# Reviewing a minibinder against an Oscillospiraceae acetyltransferase

The binder covers a patch near the target's N-terminus, where hydrophobic strand residues lie between a polar loop and a helix. The target is an Oscillospiraceae protein from the acetyltransferase group that includes N-acetylases of ribosomal proteins. All structures here are computed models, and the binding outcomes are predictions drawn from them, not measurements.

Target sequence: MQLITERLFLIPLQPDGMRALLARTTDPELIQPYTDMLDLSLSHPEQWVWYTAWGLYQNDSGDWVGDLCFKGLPENGQPEIGCGLLPEYEHQGYATEAVRAACRWAFEQPGVTAVEAETAPDHAASQAVLHRAGFVPTGTVGAEGPSFILRQKP

Starting minibinder, 91 residues: GREERRAALKAELKGLYLEKVLAQIEHDAIQTNPELKIGDGARKEKEGKITESDREVQEQSKVELPPFLIKRDGVMAEIEAAIAGVKEKLA

A model of the two together, with the target as the first chain:
């Protein structure tokens, strides 16, 4: 399974792909999140794409530029998306392109009515990505910082 | 026309980069999980049902890379060669 955009492939990683991602991860802040994502994807085999990392790859080189995740599929149909890029791929519209495509796919899925996101406080680049993808502030603060939502349009 | 041929070549090239990415993901998974490199030989021996063909594969695996891994490297080389060929046609 994959999504194709102007410049990217978005590919959800199966468990062995997640193990490889985890094995090459050097950022200590990602070790526990990737471990949790792998464990949850194994615990929810019929819904694994909602729990795993989606690799982001340039479609004219195959180079990995980062990943995104829906952080699960809650019963209320409003999954939370996260996205991270390697530094050399920031500020080039890749995150906006990926988030738009992932959300379009999410709205095609049964029961999904919105996608949520949280940013670190005062992280203007993340807020700009969410704004360009059509997210609006919810007015609440989540565990990581300000919360945003994209609702499916009629 | 020439414009249609170039569009077809660009679409072919994008398809080949997708195959490259998928092959790389699978290759990385195999490098991380040694059970994927050896196949069923150890399981069959544990069950006590080892044939002469299985024994020959096991002996080769102890000294050389499994045939499955060698075949996978060949697939990547074929994909890279196809990419280079399409790029030459686009130049």
């Amino acid at each position: 399974m994959q999504l194709i955009t102007e410049r990217l492939f978005l590919i959800p990683l199966q468990p062995d792909g997640m193990r490889a991602l985890l094995a090459r991860t050097t950022d200590p802040e990602l070790i526990q999140p990737y471990t949790d994502m792998l464990d949850l994807s194994l615990s929810h085999p019929e819904q694994w794409v909602w729990y795993t990392a989606w690799g982001l790859y340039q479609n004219d080189s195959g180079d990995w530029v980062g990943d995104l995740c829906f952080k699960g599929l809650p019963e209320n149909g409003q999954p939370e998306i996260g996205c991270g890029l390697l530094p050399e791929y920031e500020h080039q519209g890749y995150a906006t392109e990926a988030v738009r495509a992932a959300c379009r796919w999410a709205f095609e899925q049964p029961g999904v009515t919105a996608v949520e996101a949280e940013t670190a406080p005062d992280h203007a680049a993340s807020q700009a990505v969410l704004h360009r993808a059509g997210f609006v502030p919810t007015g609440t603060v989540g565990a990581e910082g300000p919360s945003f939502i994209l609702r499916q349009k009629p | 026309g020439r414009e249609e041929r170039r569009a077809a070549l660009k679409a072919e090239l994008k398809g080949l980069y997708l195959e490259k990415v998928l092959a790389q993901i699978e290759h990385d998974a195999i490098q991380t999980n040694p059970e994927l490199k050896i196949g069923d030989g150890a399981r069959k021996e544990k069950e006590g049902k080892i044939t002469e063909s299985d024994r020959e594969v096991q002996e080769q695996s102890k000294v050389e890379l499994p045939p499955f891994l060698i075949k996978r490297d060949g697939v990547m080389a074929e994909i890279e060669a196809a990419i280079a060929g399409v790029k030459e046609k686009l130049a």

The binder's first helix forms the interface. Its K14, Y17, L18 and K20 gather around target F9 and the N59–S61 loop. Binder V21, L22 and I25 cover the area around target I11 and Y57, while binder A29 and T32 reach D16 and A20 on the target helix. Each step mutates the baseline, meaning the best design so far, and is compared with it.

## Step 1: K14T+L18F+V21F

With K14T+L18F+V21F, affinity for the target is predicted to fall sharply. In the baseline, all three positions touch target F9, and V21 also nestles against target I11, Y57 and G62. The variant cannot be placed reliably, so its contacts are unknown. Two added rings may crowd the strand surface. The baseline stays.

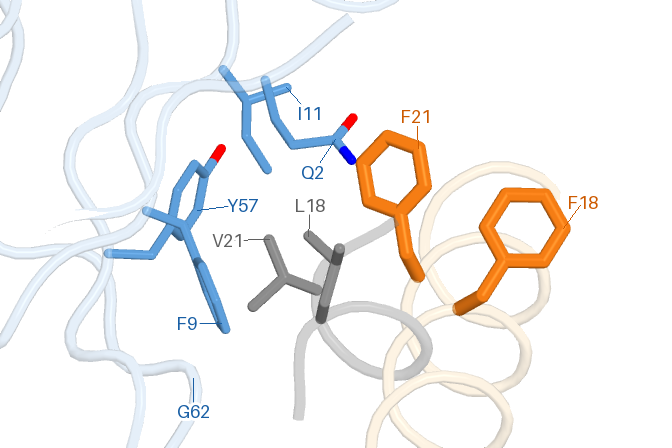
V21F and L18F are laid onto the earlier design's pose, with old side chains gray, new ones orange, and target residues including F9, I11 and Y57 blue. Dashes in these pictures mark polar contacts in a single prediction; the text goes by what most predictions agree on, which may be fewer bonds.

## Step 2: H27F+T32S+K89A

The prediction for H27F+T32S+K89A is strongly favorable. Binder S32 meets target A20 just as threonine does, and positions 27 and 89 have no lasting target contact before or after. The contacts do not explain the gain, and no single mutation can take the credit. All three enter the baseline.

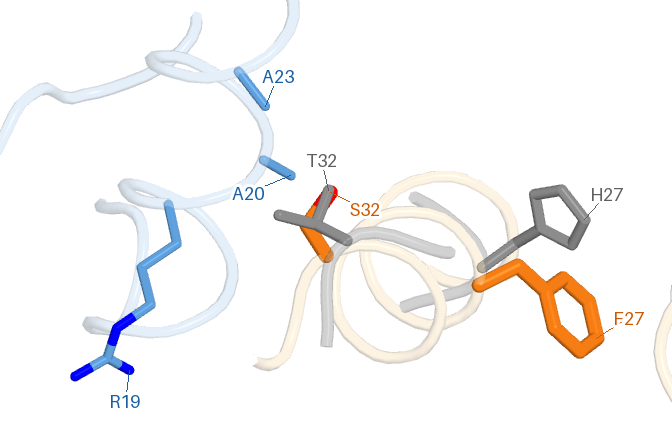
T32S and H27F are shown with target R19, A20 and A23.

## Step 3: I25W+D28V+S32Y

The I25W+D28V+S32Y variant's predicted affinity drops steeply. Baseline I25 rests against target I11, L13 and Y57, while D28 grazes target A20 and R24, and S32 touches that same alanine. The variant has no dependable modelled placement. Tryptophan and tyrosine may be too bulky for the two proteins to sit close. The set is dropped.

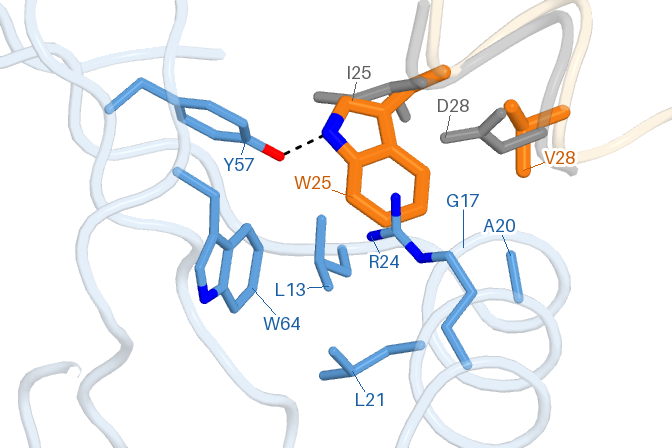
I25W and D28V are shown with target L13, A20, R24 and Y57.

## Step 4: K14T+Y17N+L18K

With K14T+Y17N+L18K in place, the binder is predicted to underperform the baseline. T14 loses target N59, but K18 still reaches target Q2 and F9. N17 keeps the tyrosine's partners and adds a hydrogen bond to the backbone of target N59. That bond may not make up for less hydrophobic cover over target F9. The baseline holds.

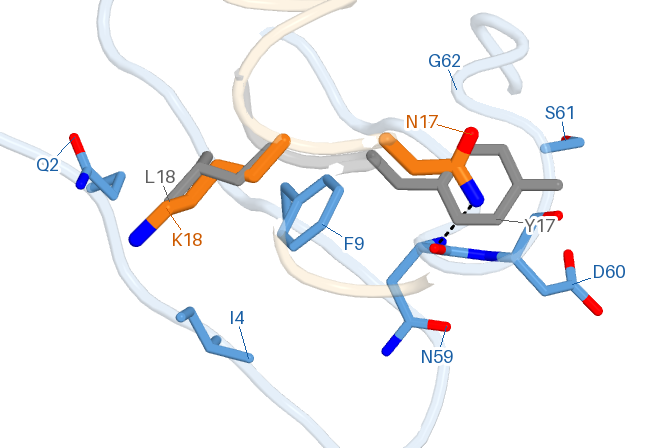
Y17N and L18K are shown with target Q2, F9, N59 and D60.

## Step 5: K14V+Q31E+P34L

Following K14V+Q31E+P34L, the complex is predicted to be more stable. V14 keeps target F9 and gives up target N59, L34 lacks the proline's contact with target R19, and position 31 remains uninvolved. Valine may suit the aromatic surface, but the contacts show only losses and leave the gain unexplained. All three mutations are carried forward.

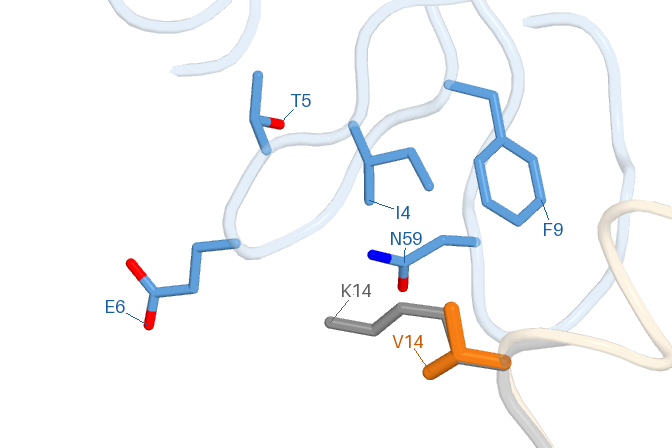
K14V is shown with target I4, F9 and N59.

## Step 6: V21L+L22R+S32Q

With V21L+L22R+S32Q, affinity is expected to decrease greatly. Baseline V21 and L22 both cover target I11, and S32 meets target A20. How the variant would sit is uncertain. Leucine may overfill the valine's site, or arginine may bring a charge onto a nonpolar patch. None of the mutations is kept.

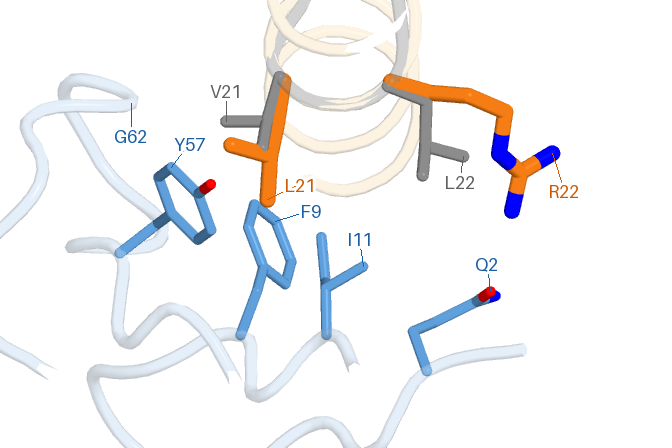
V21L and L22R are laid onto the earlier design's pose beside target F9, I11 and Y57.

## Step 7: V14Y+Y17N+K20N

For V14Y+Y17N+K20N, the computed effect on binding is strongly unfavorable. Y14 only skims target F9. N17 loses target S61 and hydrogen-bonds to the backbone of target N59 instead of D60, while N20 lacks the lysine's bond to the target S61 backbone. The shorter asparagines plausibly loosen the hold on this loop. The baseline is unchanged.

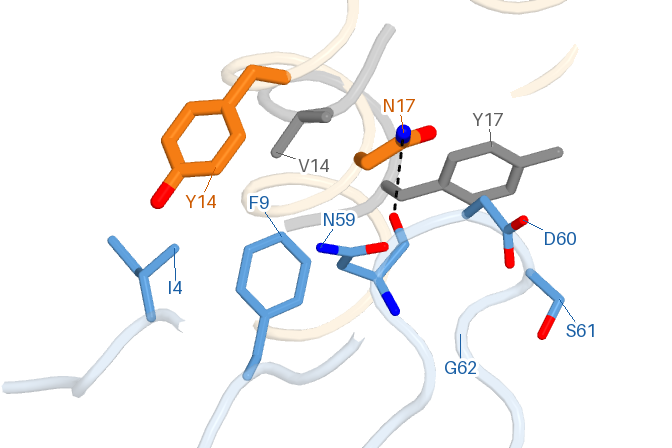
Y17N and V14Y are shown with target F9, N59, D60 and S61.

## Step 8: I25M+D28N+A29G

The I25M+D28N+A29G variant's modelled affinity is much lower. M25 retains target I11 and Y57 but loses L13. G29 only brushes target D16, which alanine contacts more fully, and position 28 stays marginal. Losing isoleucine's branched shape may spoil the fit, and glycine may weaken the binder helix. The variant is set aside.

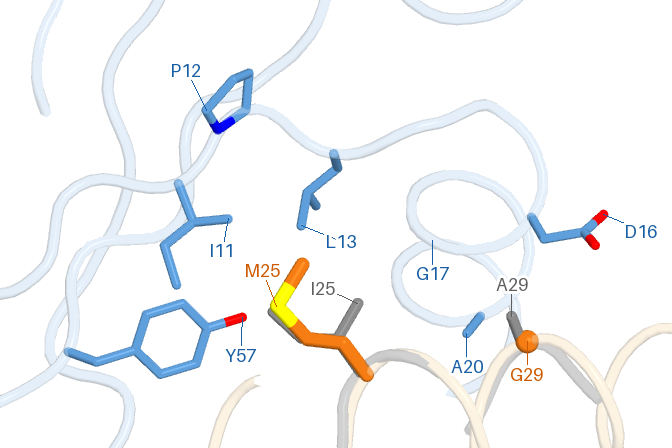
I25M and A29G are shown with target I11, L13, D16 and Y57.

## Step 9: V14K+I30T+S32T

With V14K+I30T+S32T in place, the binder is predicted to roughly match the baseline. K14 regains target N59, T32 adds target R19 to A20, and position 30 stays out of the interface. Restoring these two starting residues has no evident cost here, which cautions against crediting V14 or S32 for the earlier gains. The baseline stays.

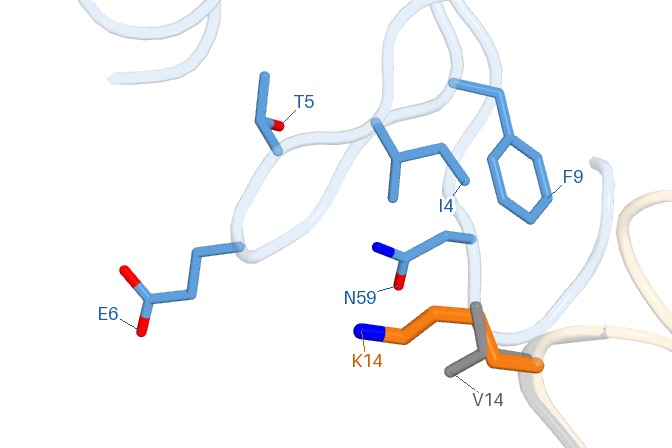
V14K is shown with target I4, F9 and N59.

## Step 10: E19T+E52R+P67A

Following E19T+E52R+P67A, the modelled complex is about equally stable. Binder position 19 lies in the first helix, and 52 and 67 in the second. None engages the target consistently in either design, which probably explains why even a charge reversal is tolerated. The mutations are not adopted.

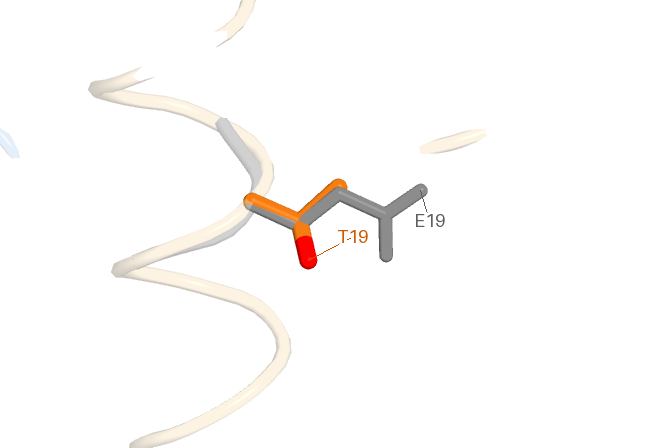
E19T is shown with no target residue near enough to draw.

## Step 11: V14S+L22F+A29F

With V14S+L22F+A29F, affinity is expected to decrease. S14 retains only a glancing contact with target F9, F22 still meets target I11, and F29 adds target R19 to D16. Elsewhere, binder I25 loses target I11 and L13, and binder S32 loses target A20. The new rings may prop the helix away from the surface. The baseline holds.

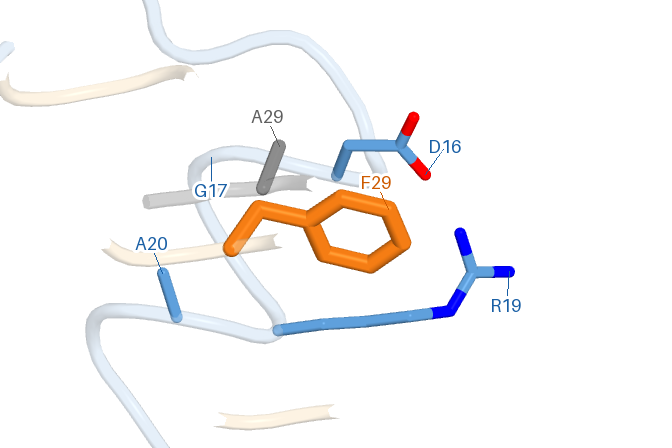
A29F is shown with target D16, G17, R19 and A20.

## Step 12: L18S+K20H+L22Y

The prediction for L18S+K20H+L22Y is unfavorable. S18 gains a hydrogen bond to target Q2 and Y22 gains one to the backbone of target M1, with target F9 and I11 still contacted. H20, however, loses the bond to target S61. Bonds at the chain end may be a poor trade for that link and the leucines' nonpolar fit. The set is dropped.

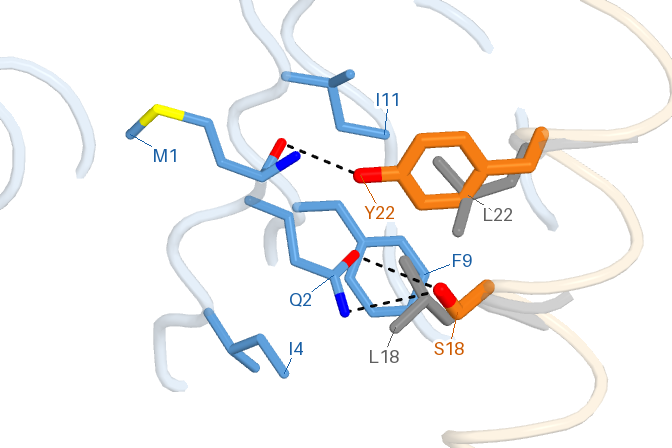
L18S and L22Y are shown with target M1, Q2, F9 and I11.

## Step 13: Y17T+L18I+D28G

The Y17T+L18I+D28G variant's computed affinity falls far below the baseline's. T17 no longer touches target D60 or bonds to its backbone. I18 keeps the leucine's partners, and position 28 still grazes target A20. Threonine's short reach is a plausible cause, though glycine in the helix may contribute. Nothing is carried forward.

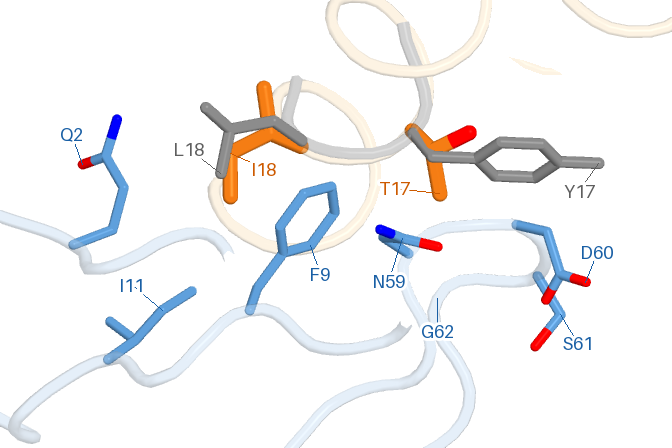
Y17T and L18I are shown with target Q2, F9, N59 and D60.

## Step 14: S32T+N33S+E52P

With S32T+N33S+E52P in place, predicted binding is about level with the baseline. T32 touches target A20 as serine does, and binder positions 33 and 52 stay off the interface. Either small hydroxyl side chain seems to suit this edge of the site. The baseline is retained.

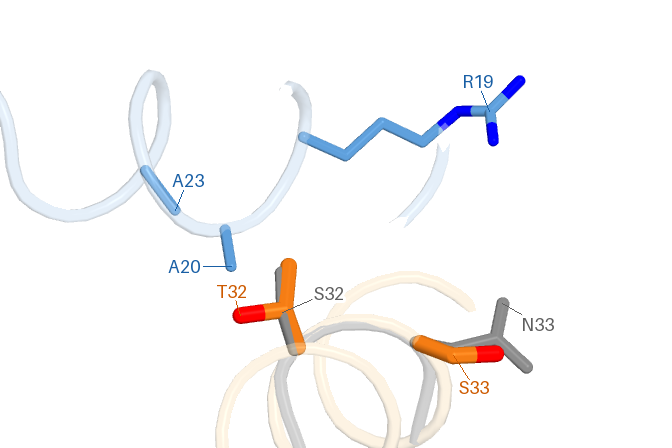
S32T and N33S are shown with target R19, A20 and A23.

## Step 15: Y17L+Q24R+E56A

Following Y17L+Q24R+E56A, the complex is predicted to be less stable. L17 still lies against target F9, N59 and D60, but loses target S61 and the backbone bond to D60. Binder R24 gains a hydrogen bond to the target G62 backbone, and position 56 remains uninvolved. Leucine, lacking a ring and hydroxyl, may replace only part of the tyrosine's role. The baseline stays.

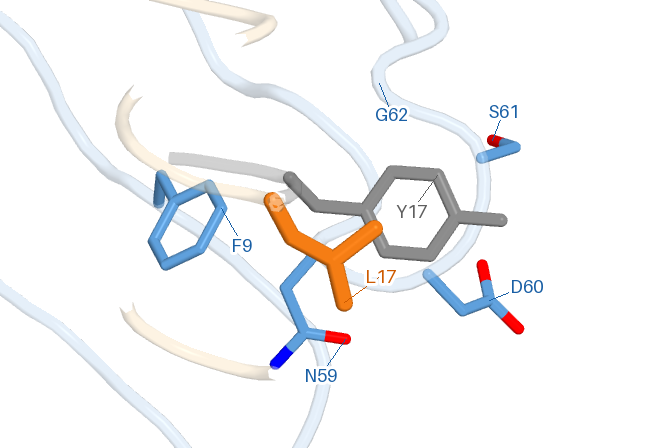
Y17L is shown with target F9, N59, D60 and S61.

## Step 16: S32T+I50L+E56A

With S32T+I50L+E56A, affinity is expected to stay about the same. T32 keeps target A20, adds target R19 and hydrogen-bonds to target R24, which binder D28 now also contacts. Binder positions 50 and 56 have no consistent target partner. These additions at the rim may be too exposed to water to matter. The mutations are not kept.

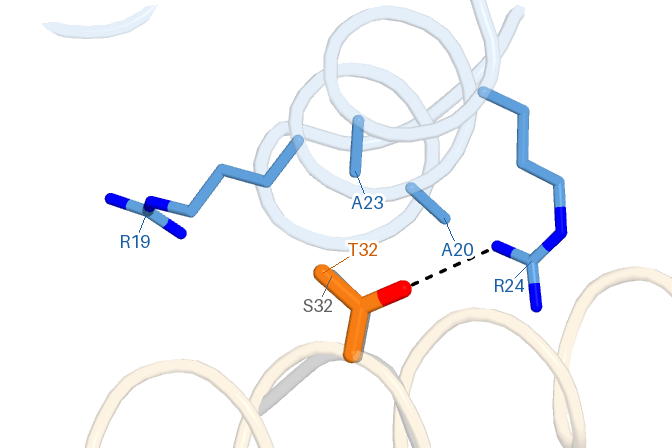
S32T is shown with target R19, A20, A23 and R24.

## The design with K14V+H27F+Q31E+T32S+P34L+K89A

The best design overall combines steps 2 and 5. It is predicted to bind far better than the start, and its interface is modelled with confidence. Its contacts are nearly those of the starting design, so they do not reveal the source of the gain.

Final sequence: GREERRAALKAELVGLYLEKVLAQIEFDAIESNLELKIGDGARKEKEGKITESDREVQEQSKVELPPFLIKRDGVMAEIEAAIAGVKEALA

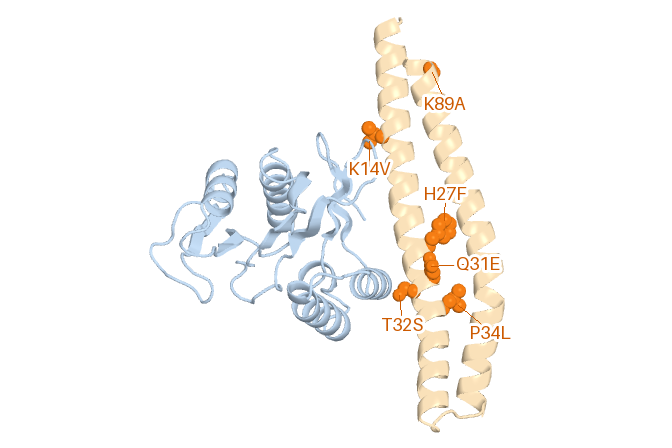
The final complex shows the target in pale blue and the binder in pale orange, with side chains that differ from the start as orange spheres.

## What this target wants from a binder

The predictions favor a helix that lays aliphatic side chains, binder L18, V21, L22 and I25, across target F9, I11, L13 and Y57. At the target loop they favor binder Y17, which both covers target F9 and bonds to the D60 backbone, and binder K20, which reaches the target S61 backbone. Every variant that alters any of these six positions is predicted to bind worse, although no mutation is tested alone.

Facing the target helix, the predictions favor small residues: alanine at binder position 29, and serine or threonine at 32. Position 14 accepts valine or lysine, and positions off the interface appear the most open to change. The models argue against added bulk at 21, 22, 25, 29 and 32, glycine in the contact helix, shorter replacements for Y17, and trading hydrophobic cover for hydrogen bonds at the rim.